# Nanobody design against a Brevundimonas nucleotidyltransferase

The target is a nucleotidyltransferase family protein from Brevundimonas.

Target sequence: MAATLTRPLLRDQALTRLRDLESRLRQMGIVSLFLFGSTARDEAGPDSDVDLFGDLDPERHFGFAYFGLSGEIGDLIGQKVDFMSRESLHPMLKDRIIASGVRVF

Starting nanobody, numbered sequentially along the chain: QVQLVESGGGLVQAGGSLRLSCAASGRTLSTYDIGWFRQAPGKERDIVAAIKWRGGVTYYADSVKGRFTISRDNAKNTVYLQMNSLKPEDTAVYYCNALTWRTYRNLDKLSWGQGTQVTVSS

The two are predicted to dock like this:
């Protein structure tokens, strides 16, 4: 049995999986979501993270729970995910990341 | 699977400083979000600080903001907790652990190391 085909996750595959999950992700407190990074450019390698940023429900206090969002989204789409809130993006990179973002919802 | 070893604790007078280290063997820490926790006698284990696996995004408990700094050095495969302006209330055993979504739901089910004791005398 051929064991493994190591394929990068394509941009459209990531978008499809994430868009199918919009209701679930909104229940987690994510009110907007964008794909960026190598996956958004179709340059992802086999070990690349799916890079996401988004806005969180301002009425919901995440505190420490914010750090769990990457893992939960990753479990849902079957890929390693790096999620950051828009306001948590590094100031020196923020404009570039936002400009390159592809809206998921 | 990843084993984390805490070090750097000790006895220090109030107002003093300590730097704790969280070192991994077997796997690189560069792919893990890491948290520092502490547990005083008779109390539950509480989060102190956290850092995302890509540096620059951090969290601090209100009781330590402005006094503690979490950082990581991926070349040394180590996460640090710099503790300044220490108070007797900071006395506890300090632990580090990898953060997963399960971390936020059930700390008691995680695997914990021995920790490192910090004792702050008045």
């Amino acid at each position: 049995m051929a064991a493994t085909l190591t394929r990068p996750l394509l941009r459209d595959q990531a978008l499809t999986r994430l868009r199918d999950l919009e209701s679930r992700l909104r229940q987690m407190g994510i009110v907007s979501l964008f794909l960026f990074g190598s996956t958004a450019r179709d340059e992802a390698g086999p070990d690349s993270d799916v890079d996401l940023f988004g806005d969180l429900d301002p009425e919901r206090h995440f505190g420490f729970a914010y750090f769990g969002l990457s893992g939960e989204i990753g479990d849902l789409i079957g890929q390693k995910v790096d999620f950051m809130s828009r306001e948590s993006l590094h100031p020196m990179l923020k404009d570039r990341i936002i400009a390159s973002g592809v809206r998921v919802f | 699977q990843v084993q984390l070893v805490e070090s750097g604790g000790g006895l220090v007078q109030a107002g003093g400083s300590l730097r704790l280290s969280c070192a991994a063997s077997g796997r690189t820490l560069s792919t893990y979000d890491i948290g520092w926790f502490r547990q005083a006698p008779g109390k539950e284990r509480d989060i102190v600080a956290a850092i995302k696996w890509r540096g620059g995004v951090t969290y601090y408990a209100d009781s330590v903001k402005g006094r503690f700094t979490i950082s990581r050095d991926n070349a040394k495969n180590t996460v640090y907790l710099q503790m300044n302006s220490l108070k007797p209330e900071d006395t506890a055993v300090y632990y580090c652990n990898a953060l997963t979504w399960r971390t936020y739901r059930n700390l008691d089910k995680l695997s914990w190391g021995q920790g490192t004791q910090v004792t702050v005398s008045s």

Every structure and binding verdict here is predicted, and none is measured.

## The target's Phe64 and Phe67 and their surroundings

Problem: How does the starting nanobody respond to Thr31 to Ser in CDR1 and Tyr104 to Phe in CDR3?

Solution: The pair is predicted to be helpful, and this candidate becomes the baseline. Ser31 rests against target Lys80, where Thr31 makes a backbone hydrogen bond. Phe104 keeps target Phe64 and Ala65 but gives up tyrosine's hydrogen bonds to the backbone of target Phe67 and Gly68. Binder Ala61 gains contact with target Phe64, which may offset those losses.

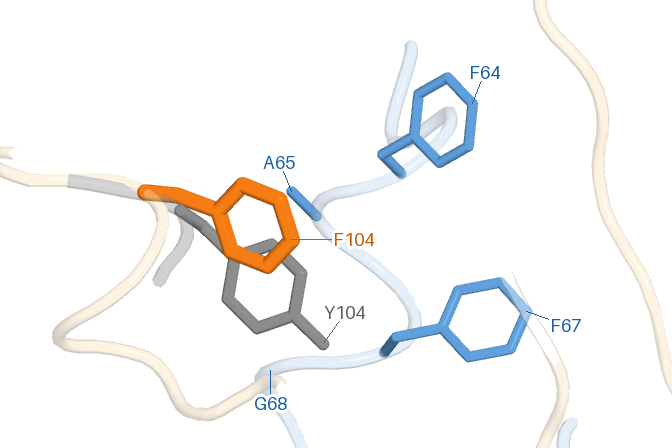
Tyr104 to Phe beside target Phe64, Ala65, Phe67 and Gly68, with the old side chain gray, the new one orange and target residues blue. Throughout, dashed lines are the polar contacts of just the one model drawn; only those that persist from model to model count as bonds in the text.

Problem: What follows from Asp33 to Asn and Tyr59 to Asn on this baseline?

Solution: The candidate ranks lower. In the baseline, Asp33 touches target Phe67, and Tyr59 covers target Gly63, Phe64 and Phe67. Losing the ring may reduce that coverage, but the new contacts cannot be modelled reliably.

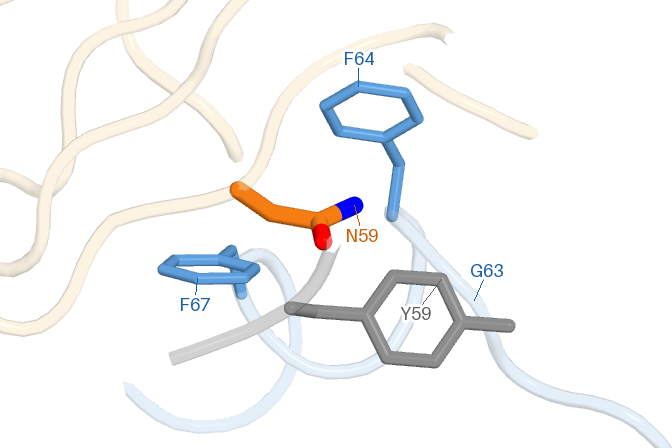
Tyr59 to Asn beside target Gly63, Phe64 and Phe67.

Problem: How does the binder fare with Lys52 to Tyr, Arg54 to Ser, Thr58 to Ile and Phe104 to Asn?

Solution: It is far less likely to bind, by the model. Baseline Lys52 forms a salt bridge with target Asp82, and Arg54 pairs with target Asp51 and Asp82. Both positive charges disappear, as does the ring against target Phe64, while Thr58 has little contact to lose. Lost charge pairing is a plausible cause, although the candidate's placement is uncertain.

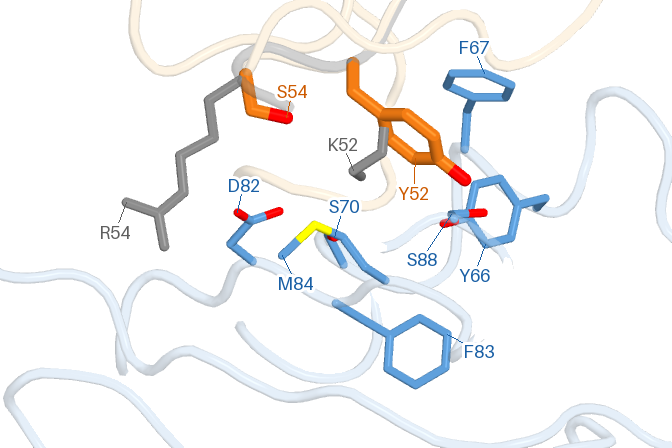
Lys52 to Tyr and Arg54 to Ser, overlaid on the baseline pose near target Tyr66, Phe67, Asp82 and Met84.

Problem: What do Asp33 to Lys and Ile51 to Tyr do to the binder?

Solution: They are expected to hurt badly. Asp33 lies against target Phe67, which Ile51 only grazes. A reversed charge and a bulky ring might disturb this region, but there is no dependable complex to confirm it.

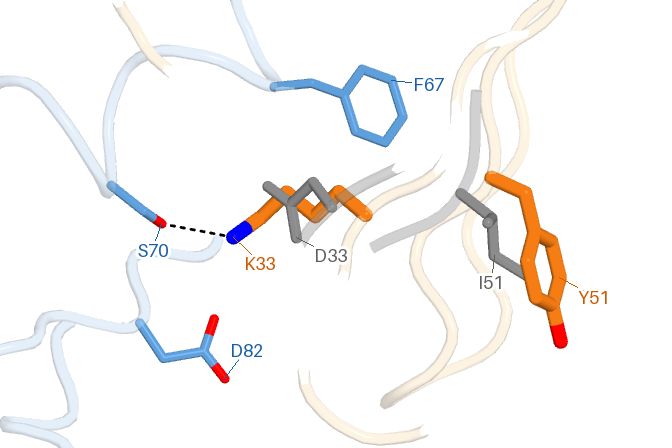
Asp33 to Lys and Ile51 to Tyr near target Phe67, Ser70 and Asp82.

Problem: Where does a candidate with Ser31 to Asp and Leu99 to Phe rank?

Solution: It ranks lower. Ser31 meets target Lys80 and Leu99 meets target Phe67, so an acid and an aromatic ring look like natural partners. Such pairings also need suitable geometry, and the model finds no convincing arrangement.

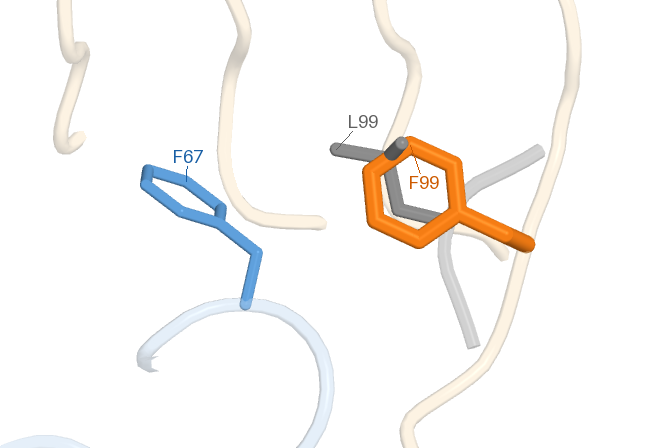
Leu99 to Phe, overlaid on the baseline pose beside target Phe67.

## CDR2 and the neighboring loops

Problem: What is the effect of Ala50 to Met and Arg54 to Gln in CDR2?

Solution: The pair is predicted to be very harmful. The small Ala50 fits against target Phe64 and Phe67, where methionine may be crowded. Neutral glutamine cannot reproduce arginine's salt bridges to target Asp51 and Asp82. Either replacement could be responsible.

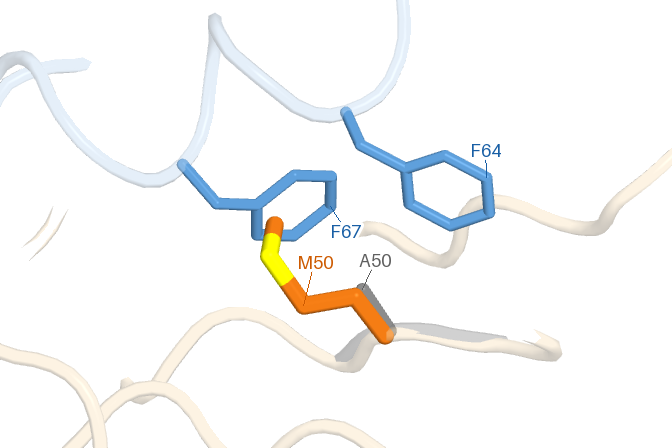
Ala50 to Met, overlaid on the baseline pose beside target Phe64 and Phe67.

Problem: How do Lys52 to Ile and Thr58 to Tyr compare with the baseline?

Solution: The candidate ranks far lower, with its contacts unresolved. Besides pairing with target Asp82, Lys52 hydrogen bonds to target Ser70 and the Phe83 backbone, and lies along target Tyr66, Phe67 and Met84. Isoleucine can offer only nonpolar contact, which may explain the drop, though added bulk at binder position 58 could contribute.

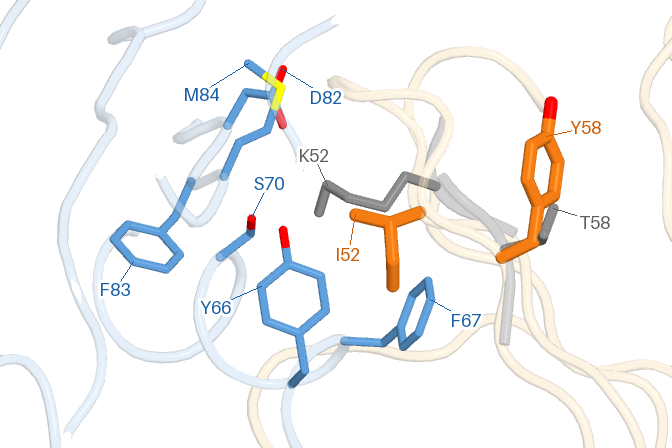
Lys52 to Ile and Thr58 to Tyr, overlaid on the baseline pose near target Phe67, Ser70, Asp82 and Phe83.

Problem: What happens when the binder takes Val57 to Thr and Phe104 to Ile?

Solution: It is less likely to bind, by the model. Val57 contacts target Phe67, and Phe104 contacts target Phe64 and Ala65. Adding a hydroxyl and removing a ring may each make a poorer match to this hydrophobic surface.

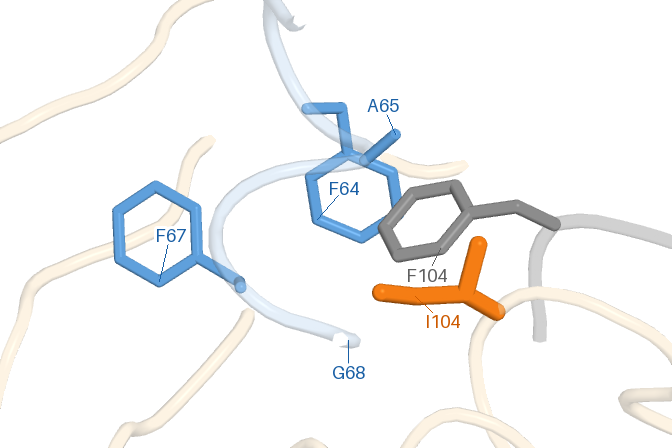
Phe104 to Ile beside target Phe64, Ala65, Phe67 and Gly68.

Problem: What if binder Phe104 to Ile comes with Ala50 to Met instead?

Solution: This pair is expected to hurt severely. Both original side chains touch target Phe64. Since the previous candidate shares Ile104, Met50 appears costlier than Thr57 in this setting, perhaps for lack of room.

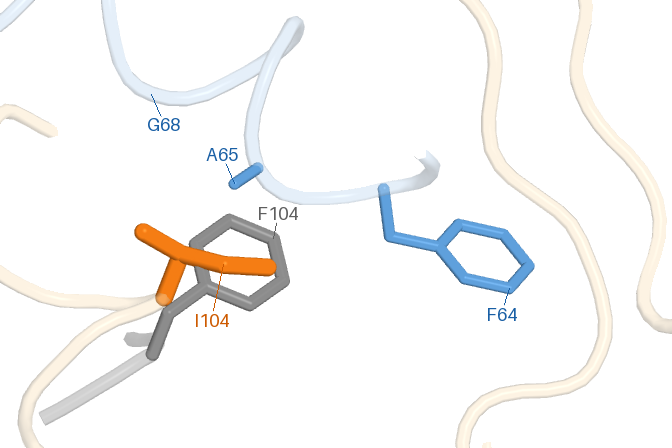
Phe104 to Ile, overlaid on the baseline pose beside target Phe64, Ala65 and Gly68.

Problem: How does a candidate carrying Asp33 to Phe and Arg54 to Asn perform?

Solution: It ranks far lower and cannot be placed with confidence. Phenylalanine may be too large for the spot Asp33 occupies beside target Phe67. Asparagine lacks the reach and charge that link Arg54 to target Asp51 and Asp82.

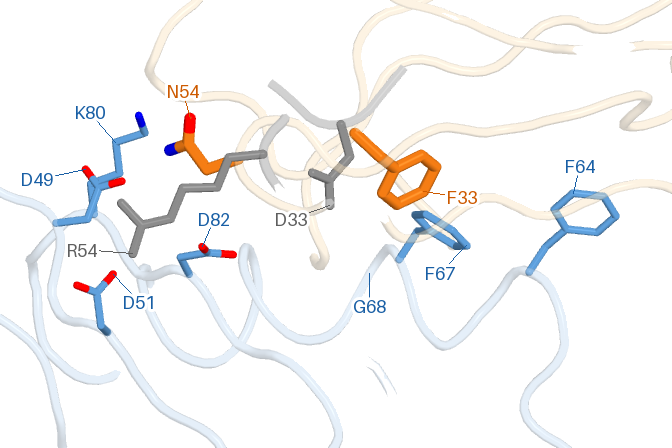
Arg54 to Asn and Asp33 to Phe, overlaid on the baseline pose near target Asp51, Phe67 and Asp82.

Problem: What comes of the binder replacements Asp33 to Leu, Ala50 to Met, Trp53 to Ser and Gly55 to Asn?

Solution: The set is predicted to be harmful. It alters two neighbors of target Phe67 and removes the tryptophan lying against target Asp49 and Asp82; Gly55 has no consistent partner. The contacts do not explain why the drop is smaller than for earlier Met50 candidates.

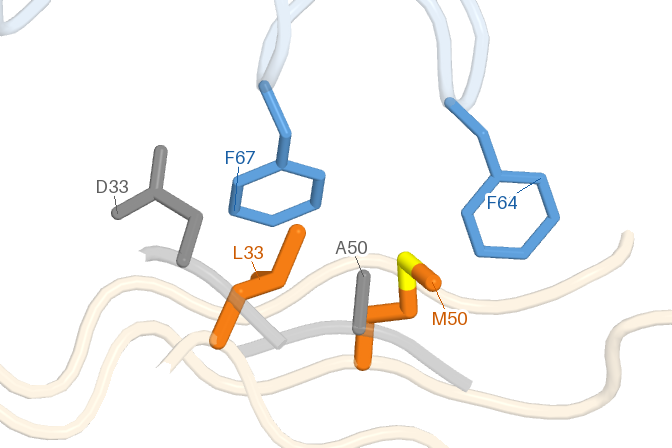
Ala50 to Met and Asp33 to Leu beside target Phe64 and Phe67.

## CDR1 and the target's Lys80

Problem: How do Ser30 to Arg and Ser31 to Val affect the nanobody?

Solution: It is much less likely to bind, by the model. Ser31 sits against target Lys80, while Ser30 just brushes it. Arginine could repel that lysine, and valine removes a hydroxyl from a polar neighborhood, but neither effect is isolated.

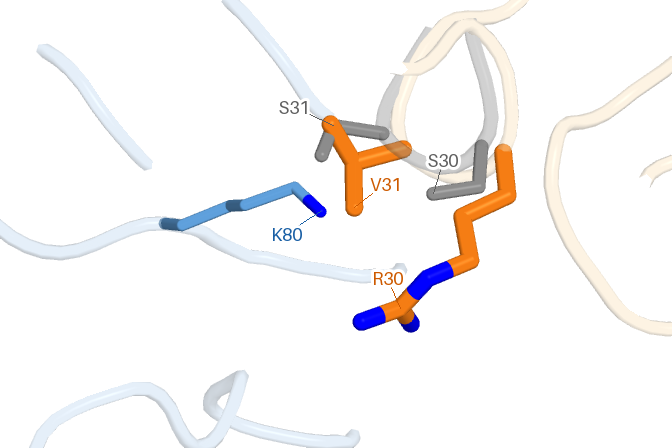
Ser31 to Val and Ser30 to Arg, overlaid on the baseline pose beside target Lys80.

Problem: Where do Ser31 to Trp, Asp33 to Val, Trp53 to Gln and Trp101 to Phe leave the binder?

Solution: It ranks far lower. In the baseline, Ser31 meets target Lys80, Asp33 meets target Phe67, Trp53 meets target Asp49 and Asp82, and Trp101 meets target Glu72. With so much reshaped and no trustworthy complex, no single cause stands out.

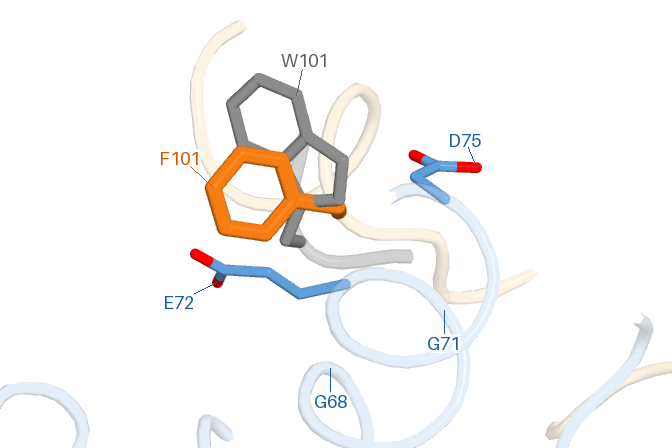
Trp101 to Phe, overlaid on the baseline pose near target Gly68, Gly71, Glu72 and Asp75.

## Between the target's Phe67 and Met84

Problem: What do Asp33 to Gly and Ala50 to Ser mean for the binder?

Solution: They are expected to hurt greatly. Glycine removes a side chain next to target Phe67 and may loosen the loop. Serine brings a hydroxyl to the site facing target Phe64 and Phe67, where polarity may matter as well as size.

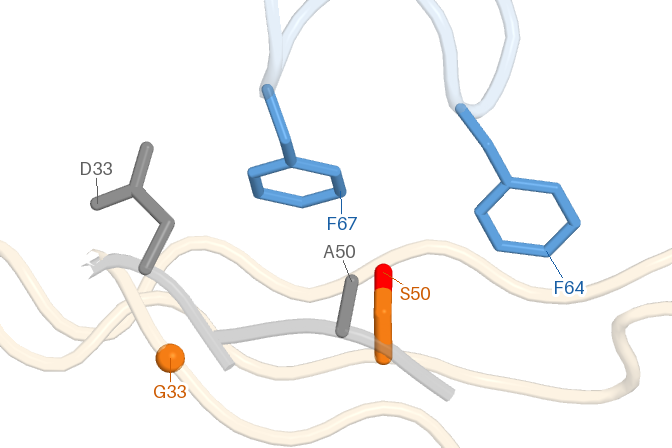
Ala50 to Ser and Asp33 to Gly beside target Phe64 and Phe67.

Problem: How does the nanobody fare with Ala50 to Val and Gly55 to Phe?

Solution: The pair is predicted to be strongly harmful. Branched valine may crowd target Phe64 and Phe67, and a large ring in place of glycine may strain CDR2. Both ideas are tentative because the new contacts are uncertain.

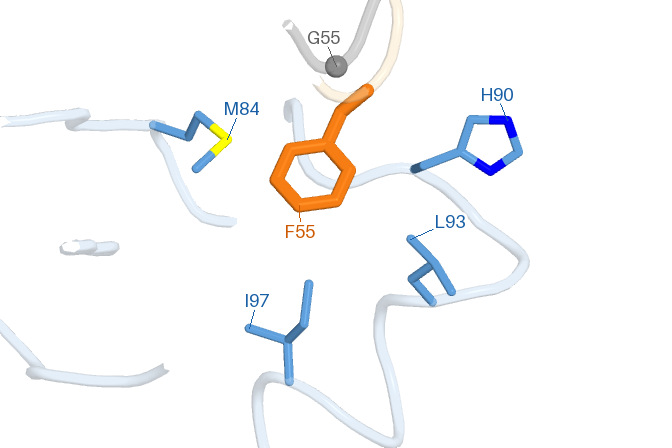
Gly55 to Phe with target Met84, His90, Leu93 and Ile97.

Problem: What results from combining Asp33 to Asn, Gly55 to Thr, Tyr59 to Asn and Phe104 to Tyr in the binder?

Solution: The candidate ranks higher, and all four replacements enter the baseline. Asn33 adds a hydrogen bond to the backbone of target Phe67, Thr55 reaches target Met84, and Asn59 retains tyrosine's partners. Tyr104 has no lasting contact.

Binder Arg54, Val57 and Trp101 gain target Met84, Tyr66 and Gly71, respectively, while binder Lys52, Trp53 and Ala61 lose their links to target Ser70, Asp49 and Phe64. The two asparagines alone rank lower, so Thr55, Tyr104 or both make the difference. Its new contact makes Thr55 the likelier contributor.

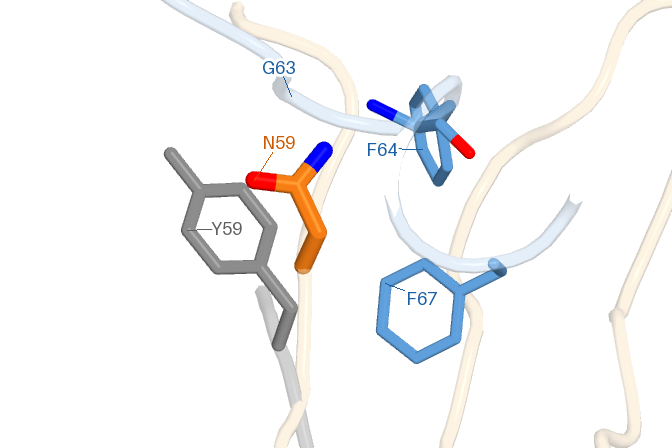
Tyr59 to Asn with target Gly63, Phe64 and Phe67.

Problem: On this baseline, what is the effect of Ala50 to Met and Lys52 to Trp?

Solution: The candidate is far less likely to bind, by the model. Both replacements add bulk near target Phe67, and tryptophan cannot keep lysine's salt bridge to target Asp82. Crowding and an unpartnered acid are possible causes.

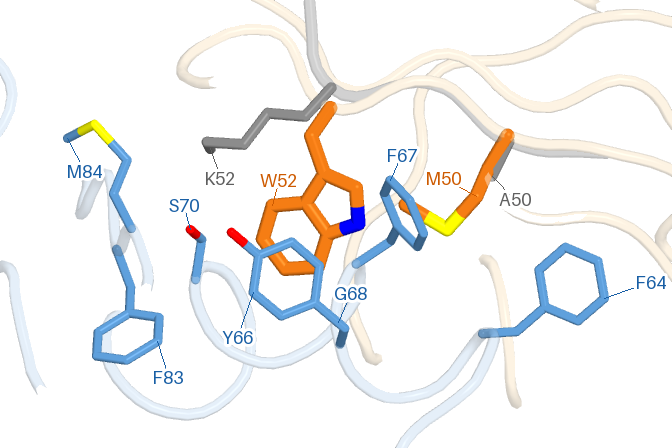
Lys52 to Trp and Ala50 to Met, overlaid on the baseline pose near target Phe64, Tyr66, Phe67 and Met84.

Problem: How does the binder respond to Lys52 to His and Leu99 to Arg?

Solution: The pair is predicted to be very helpful and joins the baseline. His52 stays against target Phe67 and Met84 and trades the salt bridge to target Asp82 for a hydrogen bond, giving up target Tyr66 and Phe83. A compact polar ring may suit this mixed site.

Arg99 loses leucine's contact with target Phe67 and finds no stable partner. Elsewhere, binder Tyr32 gains target Lys80 and binder Val57 gains target Phe67. These contacts do not fully explain so large a gain, and neither replacement can take sole credit.

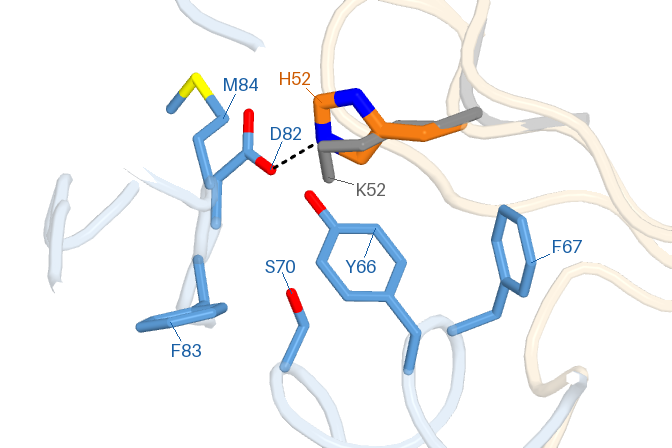
Lys52 to His beside target Tyr66, Phe67, Ser70, Asp82, Phe83 and Met84.

## The whole interface

The candidate with His52 and Arg99 is the best overall, ranking far above the start with a confidently predicted interface. It also carries Ser31, Asn33, Thr55 and Asn59, and position 104 is back to tyrosine.

Final nanobody: QVQLVESGGGLVQAGGSLRLSCAASGRTLSSYNIGWFRQAPGKERDIVAAIHWRTGVTNYADSVKGRFTISRDNAKNTVYLQMNSLKPEDTAVYYCNARTWRTYRNLDKLSWGQGTQVTVSS

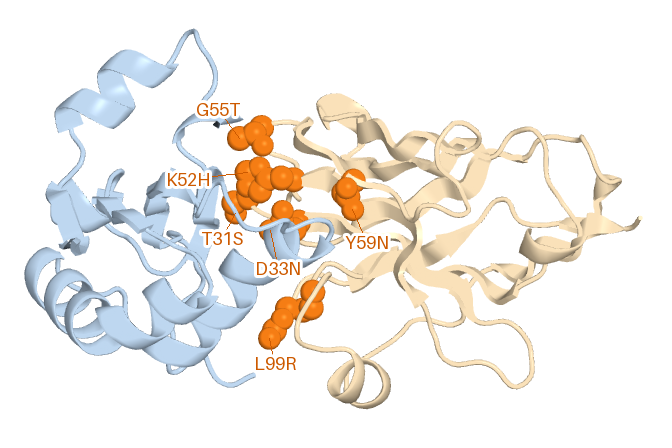
The final complex, with the target pale blue, the binder pale orange and side chains that differ from the start as orange spheres.

The predictions favor a binder that fits closely around target Phe64 and Phe67, using nonpolar Ile47, Ala50 and Val57 alongside Asn59. At binder position 33, a compact amide can hydrogen bond to the target backbone, although the two asparagines are favored only in company with other replacements.

Along the target's strands, they favor a long, positive Arg54 for target Asp51 and Asp82, a histidine or lysine at binder position 52 that bonds to Asp82, and a modest Thr55 against target Met84 and Ser88. At the edges, the binder's small, polar Ser31 bonds to target Asp49 and Lys80, its aromatic Tyr32 and Trp101 rest on target Lys80 and Gly68, and its Arg102 pairs with target Asp75.

Because every candidate combines replacements, the warnings are inferences. The predictions argue against enlarging binder Ala50 or making it polar, removing the charge at position 54, placing isoleucine or a large aromatic at 52, and putting glycine, lysine or a hydrophobic side chain at 33.